Nanobody design against S-adenosylmethionine tRNA ribosyltransferase: a worked series of mutations

The target is S-adenosylmethionine tRNA ribosyltransferase from an alphaproteobacterium, possibly a single domain of it. The surface the binder covers is assembled from several short pieces. One is the end of a helix, Met57, Lys58 and Glu59, running into a loop at Gly60 and Arg61. Beside it lies the strand residue Val63. A second loop supplies Pro70, Val71, Asp72 and Pro73, and the tail of the chain supplies Leu84, Pro85, Gly86, Ala87 and Pro88. So we have a surface rich in proline, with charged side chains around the helix end and several backbone groups within reach.

Target sequence: MNERETDLEAAMLRLAAERGAGKTICPSEAARAVGGDHPDGWGPLMQPARRIAVRLMKEGRLVITRKGRPVDPDDFRGVYRLSLPGAPE

The binder is a nanobody, a single antibody domain that reaches its target mainly through three loops, CDR1, CDR2 and CDR3. Residues are numbered straight along the chain, not by an antibody scheme.

Starting binder sequence: EVQLVESGGGLVQTGGSLRLSCTASGSISDFFTIGWYRQVPGTQYELVAGITITGKPNYEDSVKGRFTISRDNAKNTLYLQMNSLKPEDTGMYYCAGLYKGRARFSWGQGTQVTVSS

This is the structural model for those sequences.
Amino acid sequence: MNERETDLEAAMLRLAAERGAGKTICPSEAARAVGGDHPDGWGPLMQPARRIAVRLMKEGRLVITRKGRPVDPDDFRGVYRLSLPGAPE
Amino acid sequence: EVQLVESGGGLVQTGGSLRLSCTASGSISDFFTIGWYRQVPGTQYELVAGITITGKPNYEDSVKGRFTISRDNAKNTLYLQMNSLKPEDTGMYYCAGLYKGRARFSWGQGTQVTVSS
């Protein structure tokens, strides 16, 4: 994994943790943290962010949600959000 | 709702070993992901080791080579073999995972692992 993708993964995990339990982030927040606010900088990071999100979900490190529900990481499309796995009660 | 019950924690000296077990009330092969998470007091929950639905293991870097995750589908049980334990491994260990069709992770009650110098 290259340095940009390492930074992107770290940003995804950091931002989800900062947002807190029970809340979500948009993957573009992580892309902007790495690539800057101009669309030419963050836009190309959205495909790598999706690939990283799928791997992280399968590893149990993040959850991909659509409309508040976890997706099948091998079969989803459209706008999605990211959150942490939660915490014990 | 799927229940997860951990066992096997305890007090052990540096260099020792423990084996954690987690039994599921539903089919363990129906989790998108299931694994062991730990919390050191004052910190967030971190994945220690996990198994994907296809059975592929993954590990936190600090435990690679020392810990081995496995599952027994017939017994609906997830295991964590912890070898060469260090004081930094001390924490509450939880079995947790995302069962197919559920809106959130299922978590066990936790089992304490304490590694003394």
């Amino acid at each position: 994994m290259n340095e940009r993708e390492t930074d992107l993964e770290a940003a995804m995990l950091r931002l989800a943790a900062e947002r807190g339990a029970g809340k979500t982030i948009c993957p573009s927040e992580a892309a902007r943290a790495v690539g800057g606010d101009h669309p030419d900088g963050w836009g190309p990071l959205m495909q790598p962010a999706r690939r990283i999100a799928v791997r992280l979900m399968k590893e149990g490190r993040l959850v991909i949600t659509r409309k508040g529900r976890p997706v099948d990481p091998d079969d989803f499309r459209g706008v999605y959000r990211l959150s942490l796995p939660g915490a014990p009660e | 709702e799927v229940q997860l019950v951990e066992s096997g924690g305890g007090l052990v000296q540096t260099g020792g070993s423990l084996r954690l077990s987690c039994t599921a009330s539903g089919s363990i092969s129906d989790f998108f992901t299931i694994g062991w998470y730990r919390q050191v007091p004052g910190t967030q929950y971190e994945l220690v080791a996990g198994i994907t639905i296809t059975g592929k293991p993954n590990y936190e870097d600090s435990v690679k080579g020392r810990f081995t995750i496995s599952r027994d589908n017939a017994k609906n049980t997830l295991y964590l073999q912890m070898n060469s334990l260090k004081p930094e491994d001390t924490g509450m260990y939880y079995c947790a995972g995302l069962y197919k069709g559920r809106a959130r992770f299922s978590w066990g009650q936790g089992t304490q692992v304490t590694v003394s110098s």

Both the structures and the effects described here were computed from modelled interfaces; none was measured in an experiment.

In the starting model, CDR1 sits over Lys58, Gly60 and the Asp72-Pro73 loop, and CDR2 sits over Lys58 and Glu59. CDR3 reaches Pro70, Val63 and Pro85. Framework residues matter too: the binder's Tyr45, Tyr94 and Trp107 lie against the target's tail, Leu47 rests on Arg61, and Tyr37 hydrogen-bonds to the backbone of Gly60. Each variant below is compared with the running best, which at first is this starting design.

The first variant carries T33S. Thr33 is in CDR1, where its side chain hydrogen-bonds to the backbone of the target's Lys58 and rests against Gly60. Think of T33S as a large downgrade to binding, as predicted; the running best stays as it was. The model finds no placement of Ser33 that it can trust, so the new contacts cannot be read. Serine keeps the hydroxyl but lacks threonine's methyl group, so lost packing is a plausible reason.

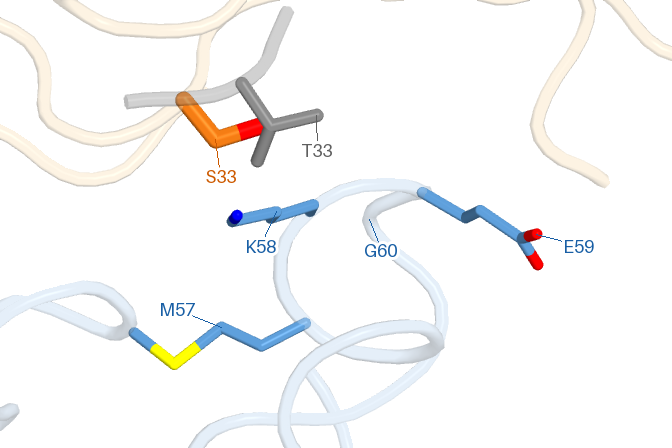
T33S in close-up, with the old side chain in gray, the new one in orange, and the target's Met57, Lys58, Glu59 and Gly60 in blue. These views use one predicted model apiece and draw its polar contacts as dashes; the text follows the consensus of the predictions, so the two can differ.

The next variant carries G101V, in CDR3. Gly101 has no lasting contact with the target. The prediction is that G101V greatly weakens binding to the target, and the running best is unchanged. Again the model gives no reliable placement for the new residue. Glycine has no side chain and allows the backbone unusual freedom, so valine's bulk may disturb the loop here.

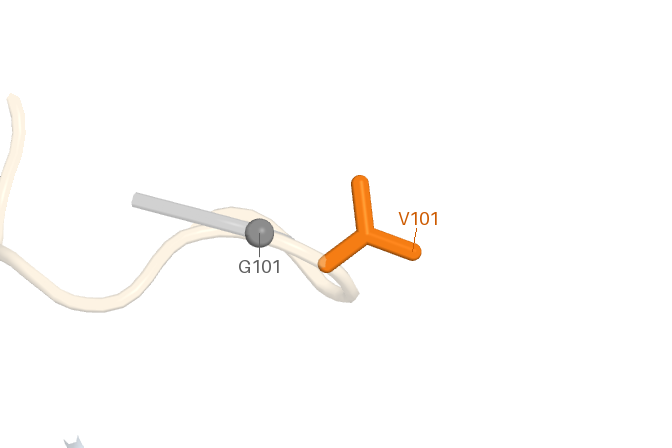
G101V in close-up, with no target residue near enough to be drawn.

Back at CDR1, the variant is T33N. The old threonine, as before, hydrogen-bonds to the backbone of Lys58 and touches Gly60. As a variant of the running best, T33N is a weaker binder of the target by prediction, and it is not carried forward. Asn33 still lies against Gly60, but its hydrogen bond now goes to the backbone of Met57. Asparagine is larger than threonine and ends in an amide, which may be why the bond moves to a different partner.

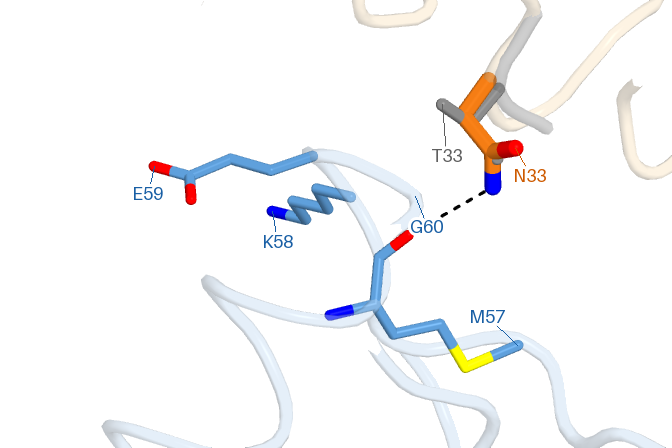
T33N in close-up, with the target's Met57, Lys58, Glu59 and Gly60 drawn.

Now CDR2, with N58H. Asn58 rests against the target's Glu59. Introduce N58H and what you get is a predicted decline in binding, so the running best stands. Yet the modelled contacts grow: His58 touches both Glu59 and Arg61, Thr33 adds packing on Lys58, and the binder's Arg104 forms a salt bridge with the target's Glu89. These contacts do not explain the loss. It is a useful reminder that a longer contact list is not the same as a better interface.

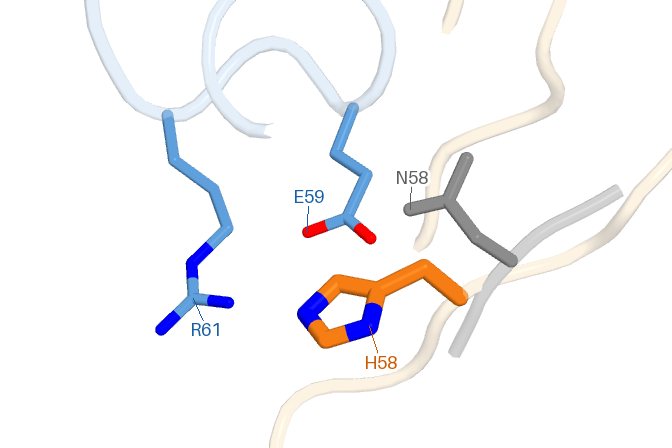
N58H in close-up, with the target's Glu59 and Arg61 drawn.

F105V takes us to the other arm of CDR3. Phe105 packs its ring between the target's Val63 and Pro85. When F105V is introduced, the complex with the target is predicted to be much weaker, and the running best is kept. No dependable position emerges for Val105. Valine is greasy but much smaller than phenylalanine, and probably cannot fill the same space.

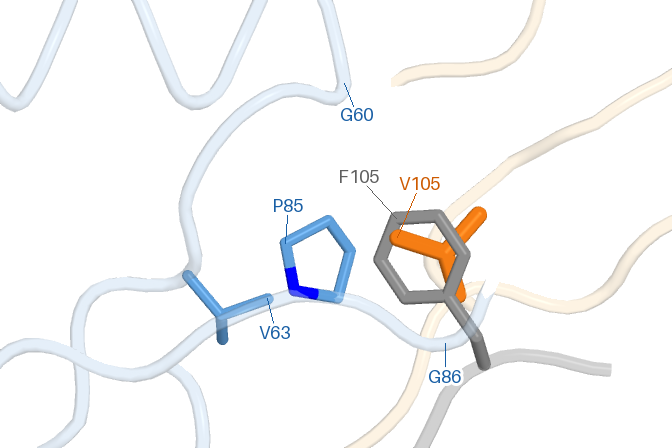
F105V in close-up, with the target's Gly60, Val63, Pro85 and Gly86 drawn.

F105I tests the same position with a bulkier aliphatic side chain, replacing the same contacts with Val63 and Pro85. Think of F105I as a large downgrade to binding in the prediction; it too is set aside. The placement of Ile105 is uncertain. Isoleucine is as hydrophobic as one could ask, so greasiness alone does not seem to be enough; the flat aromatic ring is likely part of what matters.

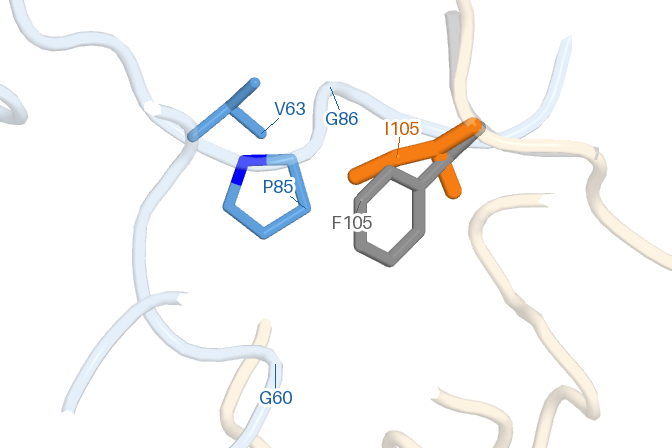
F105I in close-up, the variant laid onto the earlier design's pose, with the target's Gly60, Val63, Pro85 and Gly86 drawn.

F32G changes the CDR1 phenylalanine that lies on the target's Asp72 and Pro73. The prediction is that F32G greatly weakens binding to the target, and the running best does not change. The model cannot settle the loop's new position with confidence. Glycine removes the whole side chain, and with it everything that covered Pro73, which is reason enough to expect a loss.

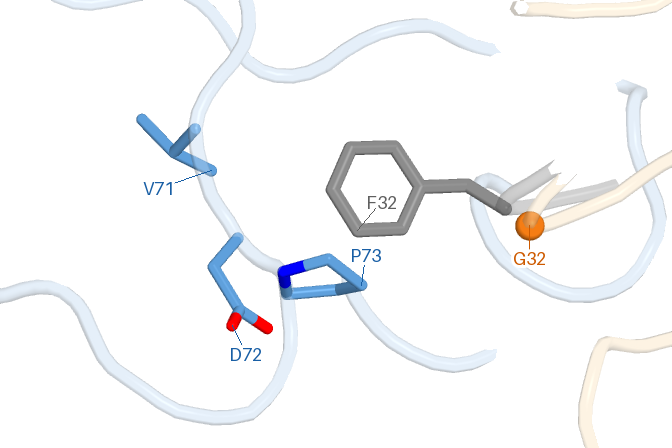
F32G in close-up, the variant laid onto the earlier design's pose, with the target's Val71, Asp72 and Pro73 drawn.

I28L is also in CDR1, but at a residue with no lasting contact with the target. As a variant of the running best, I28L is a stronger binder of the target by prediction, and it becomes the new running best. Leu28 makes no steady contact either, so the interface does not show where the gain comes from. The two side chains are similar in size and greasiness and differ in branching, so a small effect on the loop itself is possible.

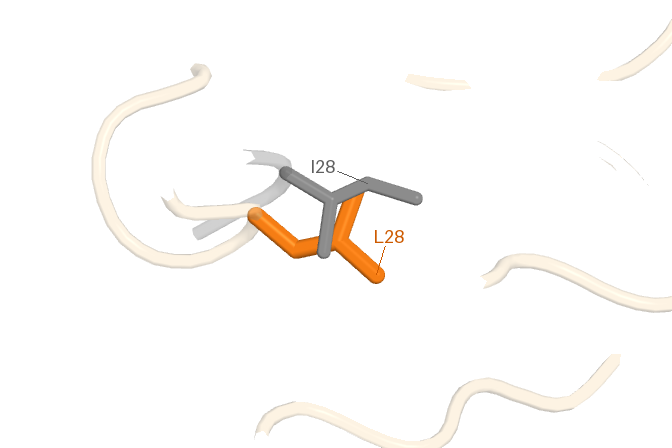
I28L in close-up, with no target residue near enough to be drawn.

With Leu28 in place, N58L returns to CDR2, where Asn58 lies against Glu59. Introduce N58L and what you get is a large predicted decline in binding; the running best stays. The model offers no trustworthy pose for Leu58. Leucine has no polar group to offer beside a charged glutamate, a likely mismatch.

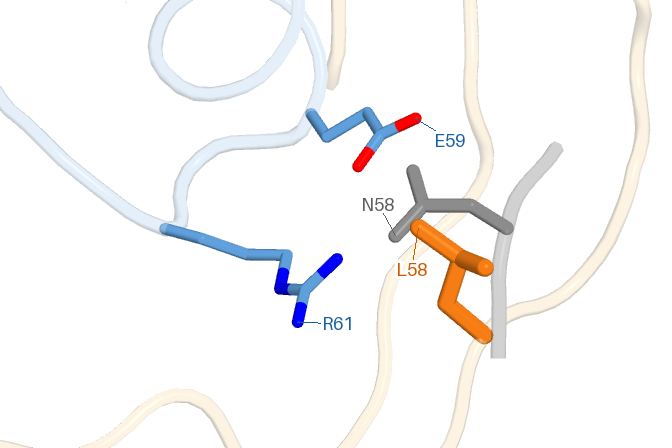
N58L in close-up, with the target's Glu59 and Arg61 drawn.

G101V is tried again, now on the background with Leu28. Here Gly101 just grazes the target's Arg69. When G101V is introduced, the complex with the target is again predicted to be much weaker, and the mutation is dropped. Val101 has no reliable placement. The result repeats on a second background, which fits the idea that a bulky side chain is poorly tolerated at this point in the loop.

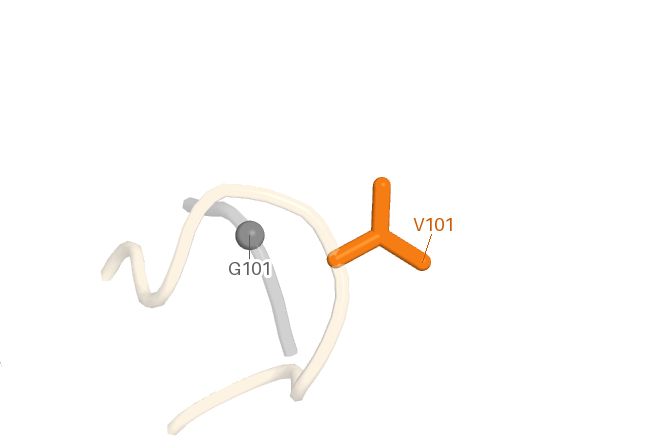
G101V in close-up on the background with Leu28, with no target residue near enough to be drawn.

G101A is the gentlest test of that idea, since alanine adds only a methyl group to the glycine that grazes Arg69. Think of G101A as a large predicted downgrade to binding, too; the running best is unchanged. The pose is once more uncertain. If even a methyl group costs this much, the loop probably depends on glycine's small size or its flexible backbone.

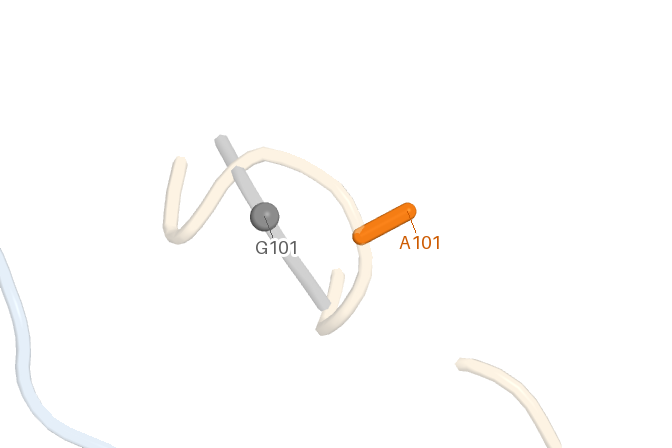
G101A in close-up, the variant laid onto the earlier design's pose, with no target residue near enough to be drawn.

L98S sits at the start of CDR3, where Leu98 packs on the target's Pro70. The prediction is that L98S greatly weakens binding to the target, and it is not kept. Ser98 cannot be placed with confidence. Serine is small and polar, a poor substitute for leucine against a proline.

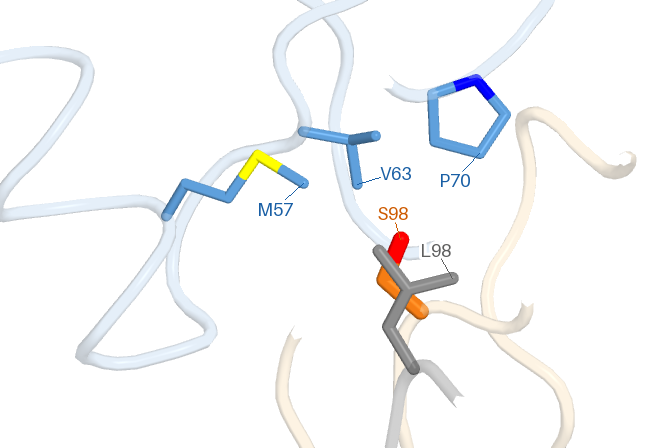
L98S in close-up, with the target's Met57, Val63 and Pro70 drawn.

T33I revisits CDR1. In the running best, Thr33 hydrogen-bonds to the backbone of both Lys58 and Gly60 and packs on Gly60. As a variant of the running best, T33I is a much weaker binder of the target by prediction, so Thr33 remains. Ile33 has no dependable pose. Isoleucine keeps a methyl group and adds bulk but has no hydroxyl, so it cannot make those hydrogen bonds.

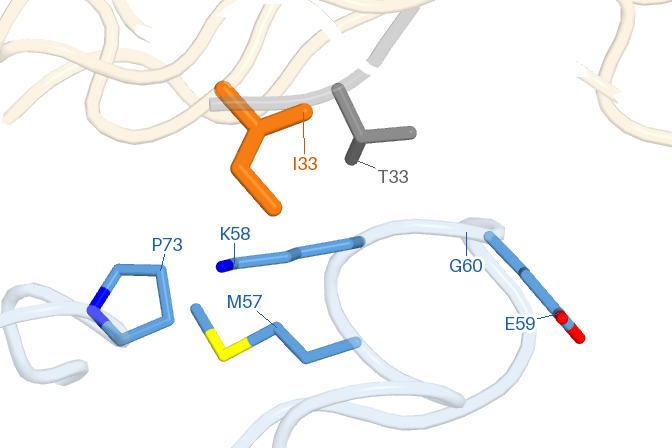
T33I in close-up, with the target's Met57, Lys58, Glu59, Gly60 and Pro73 drawn.

I53S is in CDR2, at an isoleucine with no steady contact with the target. Introduce I53S and what you get is a predicted improvement in binding, and the running best now carries both Leu28 and Ser53. Ser53 makes no steady contact either, so the contacts leave the gain unexplained. One possibility is that a polar residue simply suits a position that is not buried against the target.

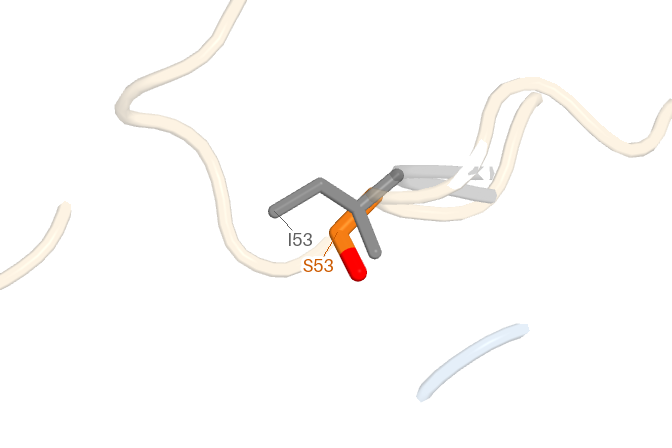
I53S in close-up, with no target residue near enough to be drawn.

T33S comes round again on this newer background, where Thr33 hydrogen-bonds to the backbone of Lys58 and Gly60 and packs on both. When T33S is introduced, the complex with the target is once more predicted to be much weaker, and the running best holds. This time the contacts can be read: Ser33 still packs on Lys58, but the hydrogen bonds and the contact with Gly60 are gone. Without its methyl group, the side chain may be less well held in place.

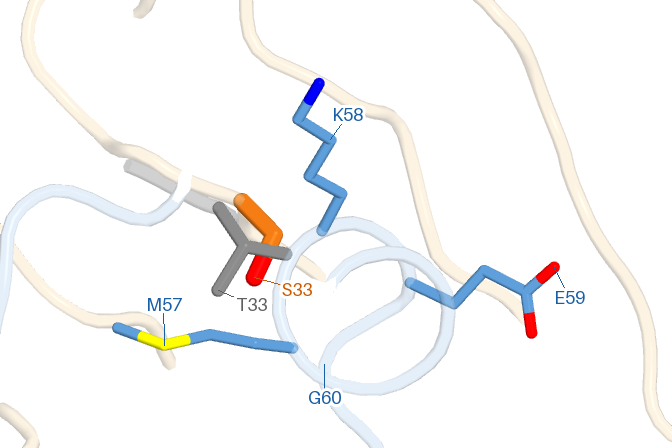
T33S in close-up on the background with Leu28 and Ser53, with the target's Met57, Lys58, Glu59 and Gly60 drawn.

F105T puts a small, partly polar side chain where Phe105 packs on Val63 and Pro85. Think of F105T as another large downgrade to binding, by prediction; it is not carried forward. Thr105 has no confident position. Like valine and isoleucine, threonine lacks the ring, and it is less greasy as well.

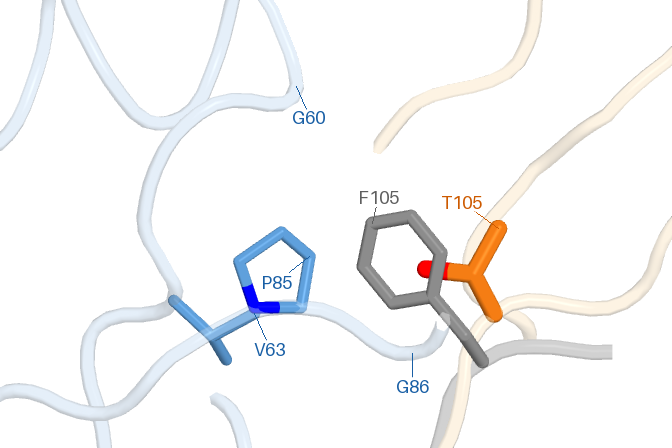
F105T in close-up, with the target's Gly60, Val63, Pro85 and Gly86 drawn.

F32M swaps the CDR1 phenylalanine on Asp72 and Pro73 for a long, flexible, hydrophobic side chain. The prediction is that F32M leaves binding to the target about unchanged, and the running best keeps Phe32. Met32 still packs on Pro73 but no longer on Asp72. Methionine is probably large and greasy enough to cover the proline without a ring.

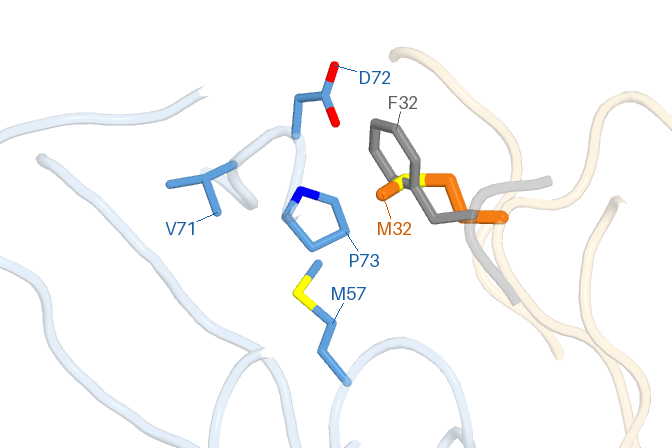
F32M in close-up, with the target's Met57, Val71, Asp72 and Pro73 drawn.

N58L is repeated with Ser53 now present, Asn58 still resting on Glu59. As a variant of the running best, N58L is again a much weaker binder by prediction, and Asn58 stays. Leu58 again lacks a trustworthy pose, and the same mismatch between a greasy side chain and a charged neighbor is the likely cause.

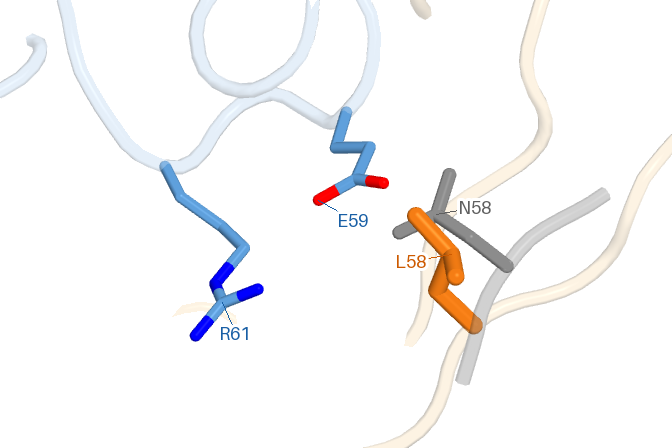
N58L in close-up on the background with Leu28 and Ser53, with the target's Glu59 and Arg61 drawn.

R102S is in CDR3, next to the sensitive glycine. Arg102 only grazes the target's Pro70. Introduce R102S and what you get is a predicted improvement in binding, and the mutation joins the running best. Ser102 grazes Pro70 just as lightly, while the binder's Trp107 gains packing on Pro85. That added contact may contribute, though it is the only visible change and may not be the whole story.

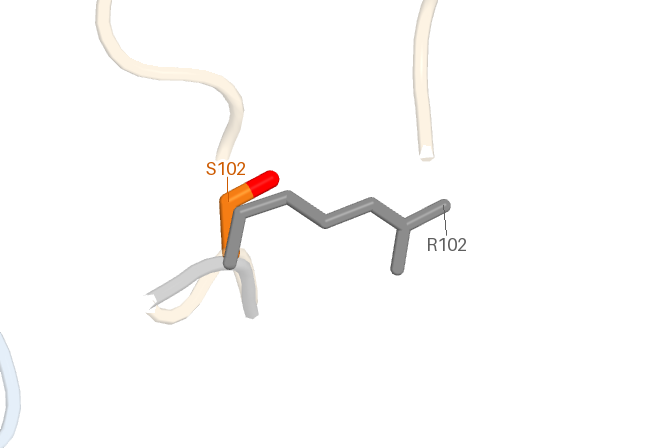
R102S in close-up, with no target residue near enough to be drawn.

The best design overall is therefore the starting nanobody with I28L + I53S + R102S, and it is predicted to bind far better than the start.

Final binder sequence: EVQLVESGGGLVQTGGSLRLSCTASGSLSDFFTIGWYRQVPGTQYELVAGITSTGKPNYEDSVKGRFTISRDNAKNTLYLQMNSLKPEDTGMYYCAGLYKGSARFSWGQGTQVTVSS

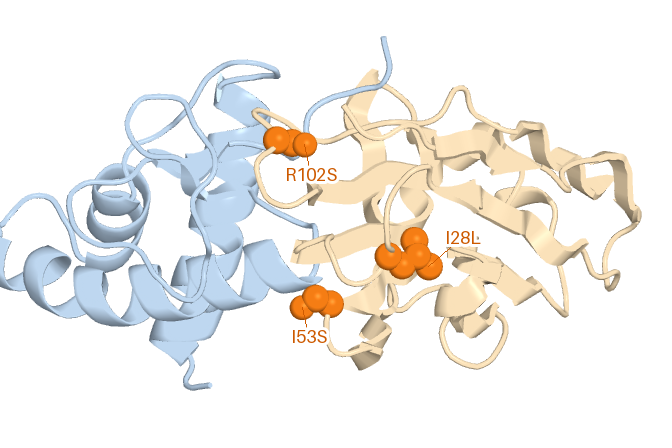
The whole final complex, with the target in pale blue, the binder in pale orange, and the side chains that differ from the start as orange spheres.

What does this target want from a binder? At position 33, the predictions favor threonine, which combines a hydroxyl for the backbone around Lys58 and Gly60 with a methyl group for packing; serine, asparagine and isoleucine all fall short. At 105 they favor phenylalanine against Val63 and Pro85, and none of the smaller, ringless side chains tried replaces it. At 32 the need is looser: a large hydrophobic side chain over Pro73, either phenylalanine or methionine, but not glycine. At 98, leucine on Pro70 is favored over serine. At 58, asparagine beside Glu59 does better than histidine and much better than leucine. At 101, keep glycine, since even alanine is predicted to cost a great deal.

The three gains all fall at positions with little or no direct contact: leucine at 28, serine at 53 and serine at 102. Each was tested singly against the running best, so each has its own predicted benefit, but the reasons remain uncertain. The tyrosines at 37, 45 and 94, with Leu47, Thr52 and Trp107, also touch the target in the model; none was varied, so their importance is inferred from contacts alone. The practical advice the predictions favor is to preserve the well-packed contact residues and the CDR3 glycine, and to look for improvement at the quieter positions around them.